Engineer: What surface of the target does the binder cover?

Analyst: The target is a BEACH domain-containing protein, possibly just one domain of it. The binder, a nanobody, covers a short helix, neighbouring strands and their adjoining loops, a mix of hydrophobic and polar surface. All structures and binding outcomes here are predictions from modelled complexes, not measurements.

Engineer: The target sequence is: MQTLTDNRLDFHQKLEFVWDETFLTGKTYFQPPSNIKLEYPCMVYEPSGIENRNADNEPYRRNFRYSVKVISKSPLHPVIDRLLNFKYCTYDRHYVADGLNHDVFTIYN

The starting nanobody, numbered sequentially rather than by an antibody scheme, is: QVQLVETGGGLVQPGGSLRLSCTASGFTFKNKVETWYRQAPGKQRELVAVIPNNGDSTNYTDSVRGRFTISRDNTKNMVYLQMNSLKPEDTAVYYCNVVGNNSWGQGTQVTVSS

The predicted pose of the binder on its target:
Amino acid sequence: MQTLTDNRLDFHQKLEFVWDETFLTGKTYFQPPSNIKLEYPCMVYEPSGIENRNADNEPYRRNFRYSVKVISKSPLHPVIDRLLNFKYCTYDRHYVADGLNHDVFTIYN
Amino acid sequence: QVQLVETGGGLVQPGGSLRLSCTASGFTFKNKVETWYRQAPGKQRELVAVIPNNGDSTNYTDSVRGRFTISRDNTKNMVYLQMNSLKPEDTAVYYCNVVGNNSWGQGTQVTVSS
Repeated sequence: MQTLTDNRLDFHQKLEFVWDETFLTGKTYFQPPSNIKLEYPCMVYEPSGIENRNADNEPYRRNFRYSVKVISKSPLHPVIDRLLNFKYCTYDRHYVADGLNHDVFTIYN
Repeated sequence: QVQLVETGGGLVQPGGSLRLSCTASGFTFKNKVETWYRQAPGKQRELVAVIPNNGDSTNYTDSVRGRFTISRDNTKNMVYLQMNSLKPEDTAVYYCNVVGNNSWGQGTQVTVSS
């Protein structure tokens, strides 16, 4: 059974691969302190829960839930399309703050 | 197993309007349509619009913002793309999709020509 720390590090590497896969430069931040100046474009993520998934139809599994935010000057940054291809992903919302597009996802790992 | 049906395409003059419709069927954990894409001849498929599962805050590529509206009908399990003020550059095959799905429907052809 994977620990929360092991799962988060695995998930971080998957998000880093999204930048590599799209041949784009961006930053991945885990729960950055509010006083840090973010570099854009970026993905900011935080844990949002743990739940058992589909015990009746699939092997028992613990799934770690993350809230992932893509922040960029572009309204549909190419990373968004890549995140939409994650198997256990939902698109939650888009908003603009401080002239930057925010696209928010829930992703299980 | 997900099957996607796009309808509503056609030939229209510049400045015209079309309303595309999409349904998804088949067994899946996630069969709610959340996206519209388009593919023009000789170009790669591009993401055009995204609607959240609850429908509140949509996003669009810049070239269609203000002209296209993605919407959802909860009672019919359908997603729509209202396309207004159509331009020749909107000519493409339009596809809908469900998040996490790698298979595509036939699409619906939209042709904007005088």

The first trial puts histidine in place of Asn59, in the binder's CDR2. What happens?

Analyst: Asn59 hydrogen-bonds to the target's Asp103 and Pro75 backbone, and rests against Leu76 and His94. The predicted effect is strongly negative, and no reliable pose emerges. A bulkier ring probably cannot reproduce the amide's bonding geometry.

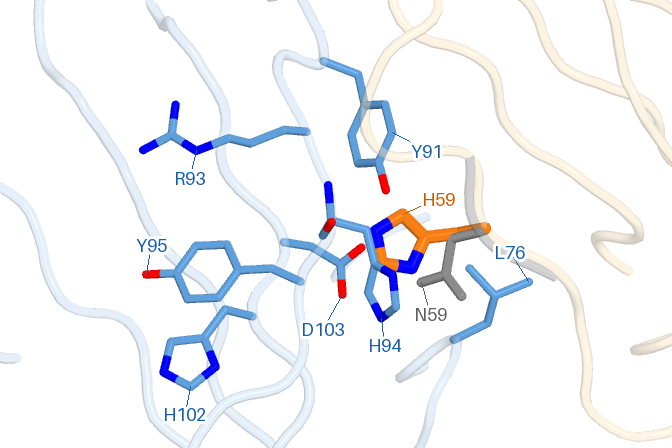
Histidine in place of Asn59, overlaid on the earlier pose near Leu76, His94 and Asp103, with the old side chain gray, the new one orange and target residues blue. Here and below, any dashes link polar atoms that lie close in one sampled model; the discussion ignores those that don't recur across predictions.

Engineer: What about serine in place of Pro52 with glycine in place of Ser57?

Analyst: In CDR2, Pro52 lies against the target's Tyr91 and Asp92, while Ser57 bonds to its His94 backbone. The pair is predicted to be damaging, and the placement becomes uncertain. Together they may loosen the loop too much.

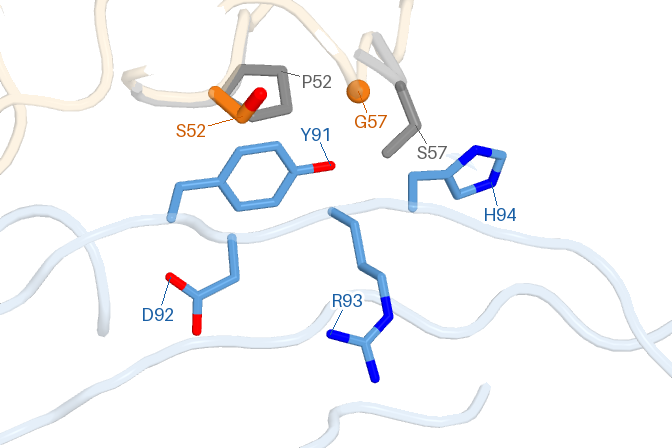
Serine in place of Pro52 and glycine in place of Ser57, overlaid on the earlier pose beside target Tyr91 through His94.

Engineer: And valine in place of Asn59?

Analyst: This replaces the amide linking the target's Pro75 and Asp103. The predicted effect is heavily negative, with no dependable pose. Valine is similar in size but has no side-chain hydrogen bonding, suggesting that polar chemistry matters here.

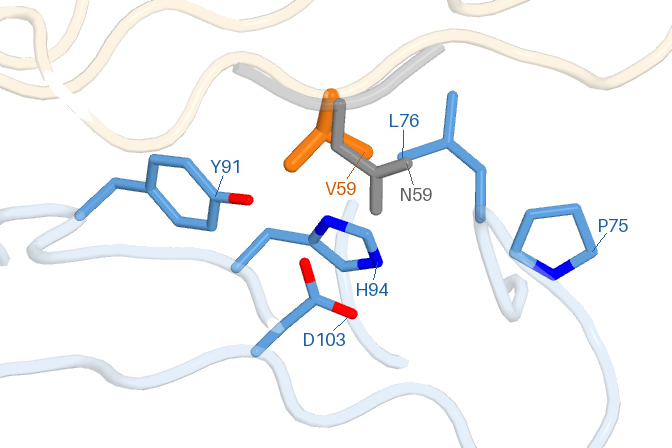
Valine in place of Asn59, overlaid on the earlier pose near target Pro75, His94 and Asp103.

Engineer: How about asparagine in place of Val50 and arginine in place of Ser57?

Analyst: CDR2's Val50 touches the target's Tyr91, and Ser57 holds its His94 backbone. This is predicted to be severely damaging, leaving the pose unresolved. Either lost hydrophobic contact or a long cation near the target's Arg93 could be responsible.

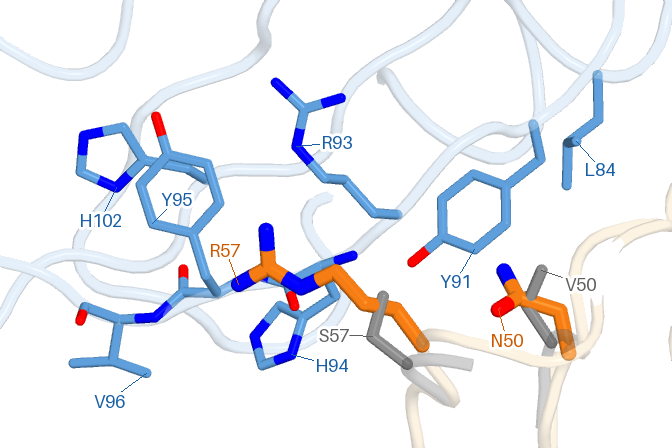
Asparagine in place of Val50 and arginine in place of Ser57, overlaid on the earlier pose near target Tyr91, Arg93 and His94.

Engineer: Next is tryptophan in place of Thr35 with tyrosine in place of Ser57.

Analyst: Thr35, in CDR1, only grazes the target's Leu84; Ser57 has its bond to the His94 backbone. A large negative effect is predicted, without a trustworthy pose. Either aromatic ring might crowd its site.

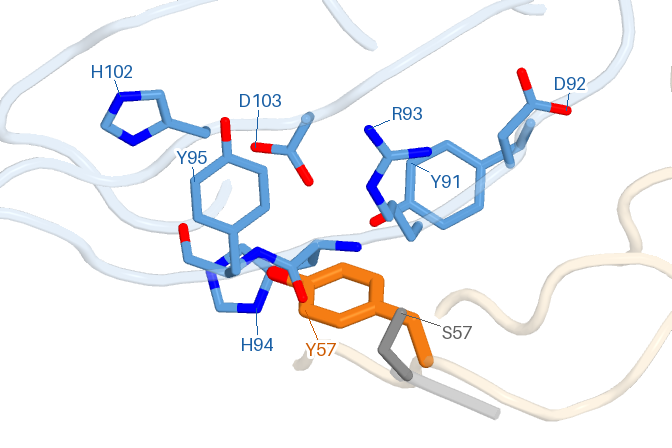
Tyrosine in place of Ser57, overlaid on the earlier pose near target Tyr91, Arg93 and His94.

Engineer: What do serine in place of Asn53 and asparagine in place of Gly100 do?

Analyst: CDR2's Asn53 brushes the target's Tyr91, and CDR3's Gly100 bonds backbone to backbone with its Leu84. They are predicted to be damaging, and the docking is unsettled. Glycine may allow a backbone shape that suits this bond, though neither substitution is isolated.

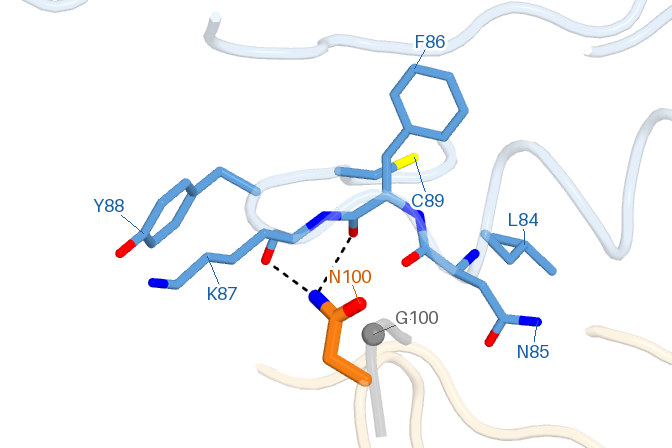
Asparagine in place of Gly100, near target Leu84 through Lys87.

Engineer: And asparagine in place of Phe29 with proline in place of Val99?

Analyst: Phe29, in CDR1, has no persistent target contact; CDR3's Val99 sits against the target's Leu84 and Cys89. The predicted effect is positive, making this the best design so far. Pro99 keeps both contacts and Asn29 gains none, so contacts don't explain it. Proline may stiffen CDR3, or shedding phenylalanine may help.

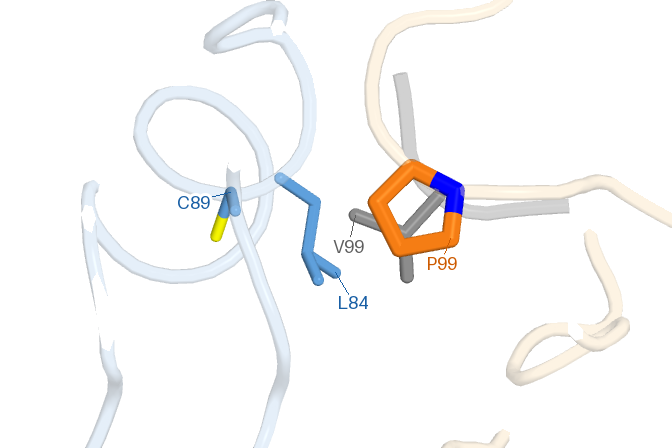
Proline in place of Val99, beside target Leu84 and Cys89.

Engineer: On that design, what about glycine in place of Ser57 alone?

Analyst: Here Ser57 touches the target's Arg93 besides bonding to its His94 backbone. The substitution is predicted to be tolerated, with essentially no change, so serine stays. Gly57 merely skims the target's Tyr91 and His94, while the binder's Pro52 picks up Arg93, perhaps compensating. The serine's bond seems dispensable here.

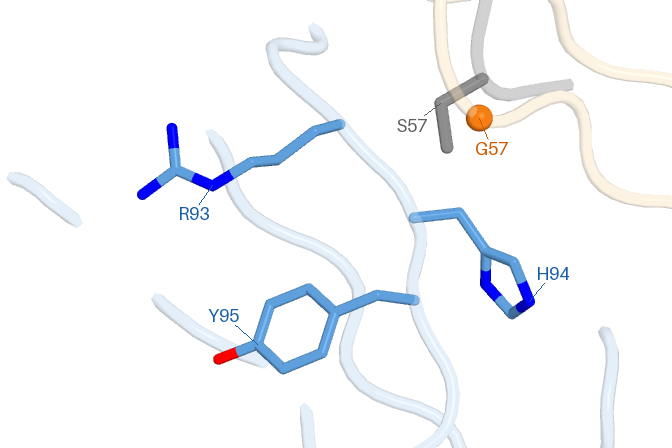
Glycine in place of Ser57, near target Arg93 and His94.

Engineer: What of asparagine in place of Glu34 and methionine in place of Val50?

Analyst: CDR1's Glu34 bonds to the backbone of the target's Tyr91, which Val50 also touches. The pair is predicted to be advantageous, and both carry forward. Met50 reaches the target's Leu76 and Ile80 as well as Tyr91, whereas Asn34 gives up the bond and only brushes Leu84 and Tyr91. Methionine's flexible, nonpolar chain plausibly fills that hydrophobic patch, but removing glutamate's charge could also contribute.

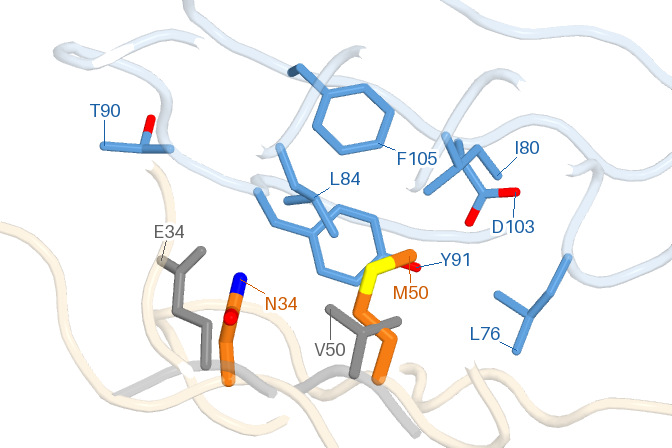
Methionine in place of Val50 and asparagine in place of Glu34, near target Leu76, Ile80, Leu84 and Tyr91.

Engineer: Then arginine in place of Asn54 with leucine in place of Gly100?

Analyst: CDR2's Asn54 hardly touches the target's Asp92; Gly100 makes the backbone bond to its Leu84. Against the best design so far, the predicted effect is strongly negative. Leu100 keeps that bond and meets the target's Asn85 and Lys87, but the binder's Pro99 loses Cys89. Arg54 only grazes the target's Asp92 and Arg93. Leucine may displace CDR3, though arginine could share the blame.

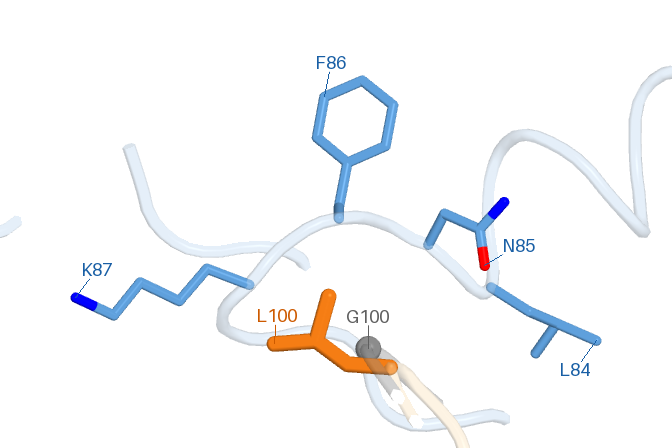
Leucine in place of Gly100, near target Leu84, Asn85 and Lys87.

Engineer: How does leucine in place of Asn29 fare with serine in place of Pro52?

Analyst: Asn29 has no lasting target contact, while Pro52 now touches the target's Tyr91, Asp92 and Arg93. The combination is predicted to be very damaging. Leu29 stays off the target, and Ser52 retains only Tyr91. The binder's Asn53 and Ser57 lose their bonds to the target's Tyr91 and His94 backbones, suggesting that CDR2 shifts.

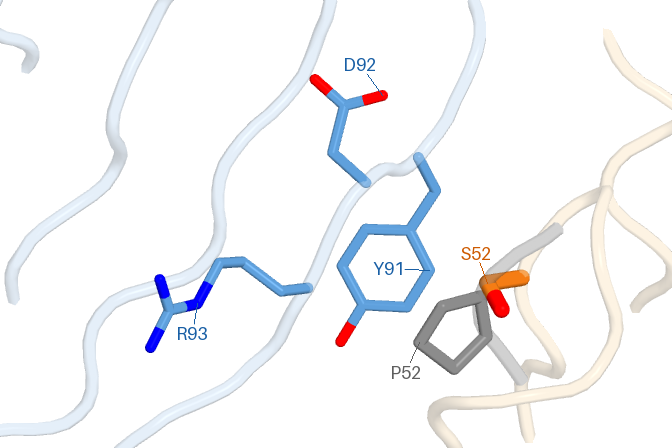
Serine in place of Pro52, near target Tyr91, Asp92 and Arg93.

Engineer: And serine in place of Pro52 by itself?

Analyst: The proline starts from those same contacts, target Tyr91 through Arg93. The predicted effect is positive, giving a new best design so far. Ser52 touches the target's Asp92. The binder's Asn53 loses its Tyr91 bond, but Ser57 regains Arg93 and Gly100 adds a backbone bond to Phe86. A more pliable CDR2 may let the nanobody settle better. This also implicates Leu29 in the previous result, at least alongside Ser52, perhaps through CDR1's shape.

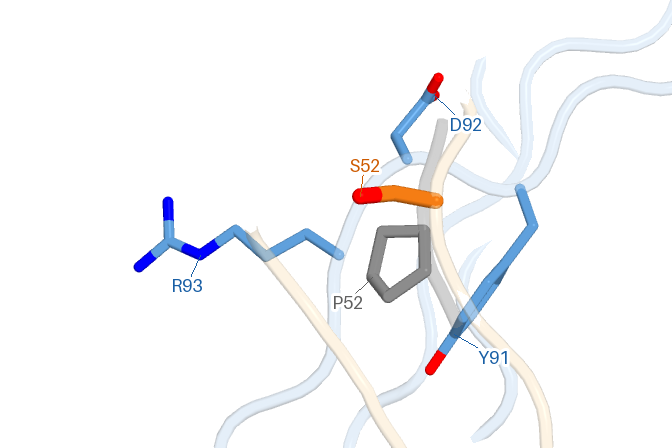
Serine in place of Pro52 as a single substitution, beside target Tyr91, Asp92 and Arg93.

Engineer: What about arginine in place of Asn34 and threonine in place of Ser57?

Analyst: Asn34 lightly touches the target's Leu84 and Tyr91; Ser57 contacts its Arg93 and His94 backbone. These are predicted to be highly damaging. Arg34 finds no stable partner, and Thr57 touches the target's Tyr91, Arg93 and His94 but bonds to the Asp92 backbone instead. The binder's Asn31 and Gly100 lose their bonds to the target's Lys87 and Phe86, so either larger side chain may be tilting the nanobody.

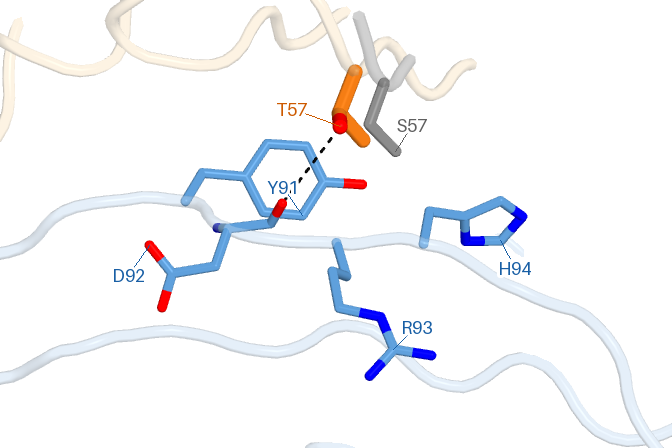
Threonine in place of Ser57, beside target Tyr91 through His94.

Engineer: And leucine in place of Asn59?

Analyst: Asn59 now bonds to the target's His94 as well as Asp103 and the Pro75 backbone. The predicted effect is sharply negative, with no credible pose. Leucine roughly matches asparagine's shape, so together with histidine and valine it points to a need for precisely placed hydrogen bonds.

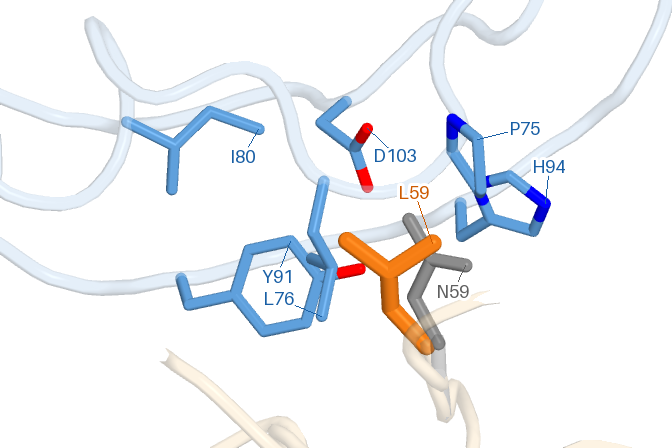
Leucine in place of Asn59, overlaid on the earlier pose near target Pro75, His94 and Asp103.

Engineer: What does proline in place of Asn53 do?

Analyst: Asn53 makes only glancing contact with the target's Thr90 and Tyr91. The substitution is predicted to be damaging. Pro53 settles against Thr90, but the binder's Asn31, Thr61 and Gly100 lose the target's Lys87, Leu76 and Phe86, respectively. Constraining CDR2 here may shift the whole interface.

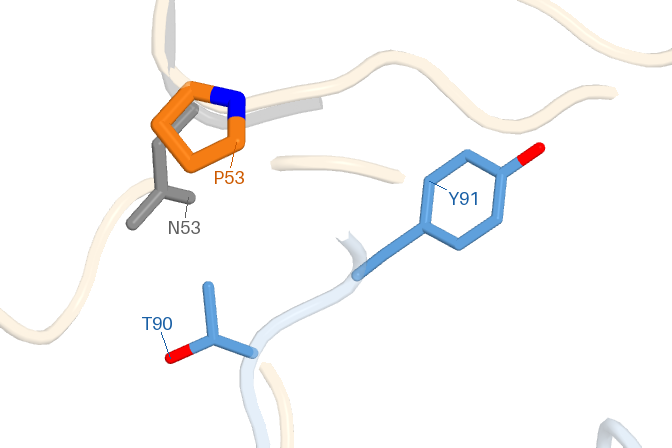
Proline in place of Asn53, near target Thr90 and Tyr91.

Engineer: And asparagine in place of Ser57 with tyrosine in place of Gly100?

Analyst: Ser57 contacts the target's Arg93 and His94 backbone; Gly100 bonds to its Leu84 and Phe86 backbones. Here the predicted effect is negative. Asn57 preserves serine's contacts. Tyr100 lies against the target's Phe86 and Lys87 but keeps only the Leu84 bond, and the binder's Pro99 loses Cys89, as with Leu100. That hints at crowding in CDR3, without isolating it.

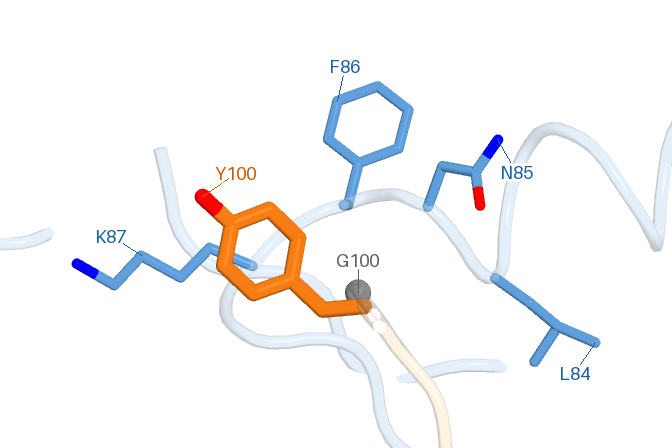
Tyrosine in place of Gly100, near target Leu84, Phe86 and Lys87.

Engineer: Which design is best overall?

Analyst: The one carrying Asn29, Asn34, Met50, Ser52 and Pro99. It is predicted to be far better than the start, with a confidently modelled interface.

Its sequence is: QVQLVETGGGLVQPGGSLRLSCTASGFTNKNKVNTWYRQAPGKQRELVAMISNNGDSTNYTDSVRGRFTISRDNTKNMVYLQMNSLKPEDTAVYYCNVPGNNSWGQGTQVTVSS

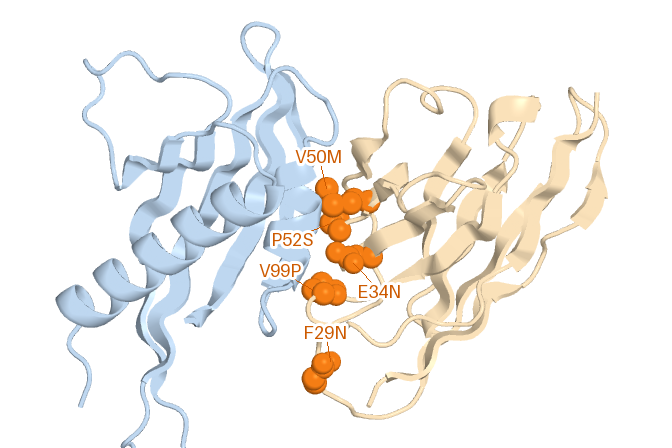
The final complex, with the target pale blue, the binder pale orange and side chains that differ from the start as orange spheres.

Engineer: So what does this target want from a binder?

Analyst: Most clearly, the predictions favor asparagine at binder position 59, bonding to the target's Pro75, His94 and Asp103. They also favor serine at 52, beside the target's Asp92. From paired substitutions, and so less certainly, they favor a long nonpolar side chain at 50 for the target's Leu76, Ile80 and Tyr91, a small residue at 57, proline at 99 against Cys89, and glycine at 100 for backbone bonds to Leu84 and Phe86.

The binder's Asn31 and framework Tyr37 bond to the target's Lys87 backbone and Asp81, while framework Leu47, Thr61 and Asp62 cover the target's Pro75 and Leu76; none of these is varied. The predictions argue against replacing the binder's Asn59, putting proline at 53, pairing leucine at 29 with Ser52 and, more tentatively, adding bulk at 57 or 100, where new local contacts can come with losses elsewhere.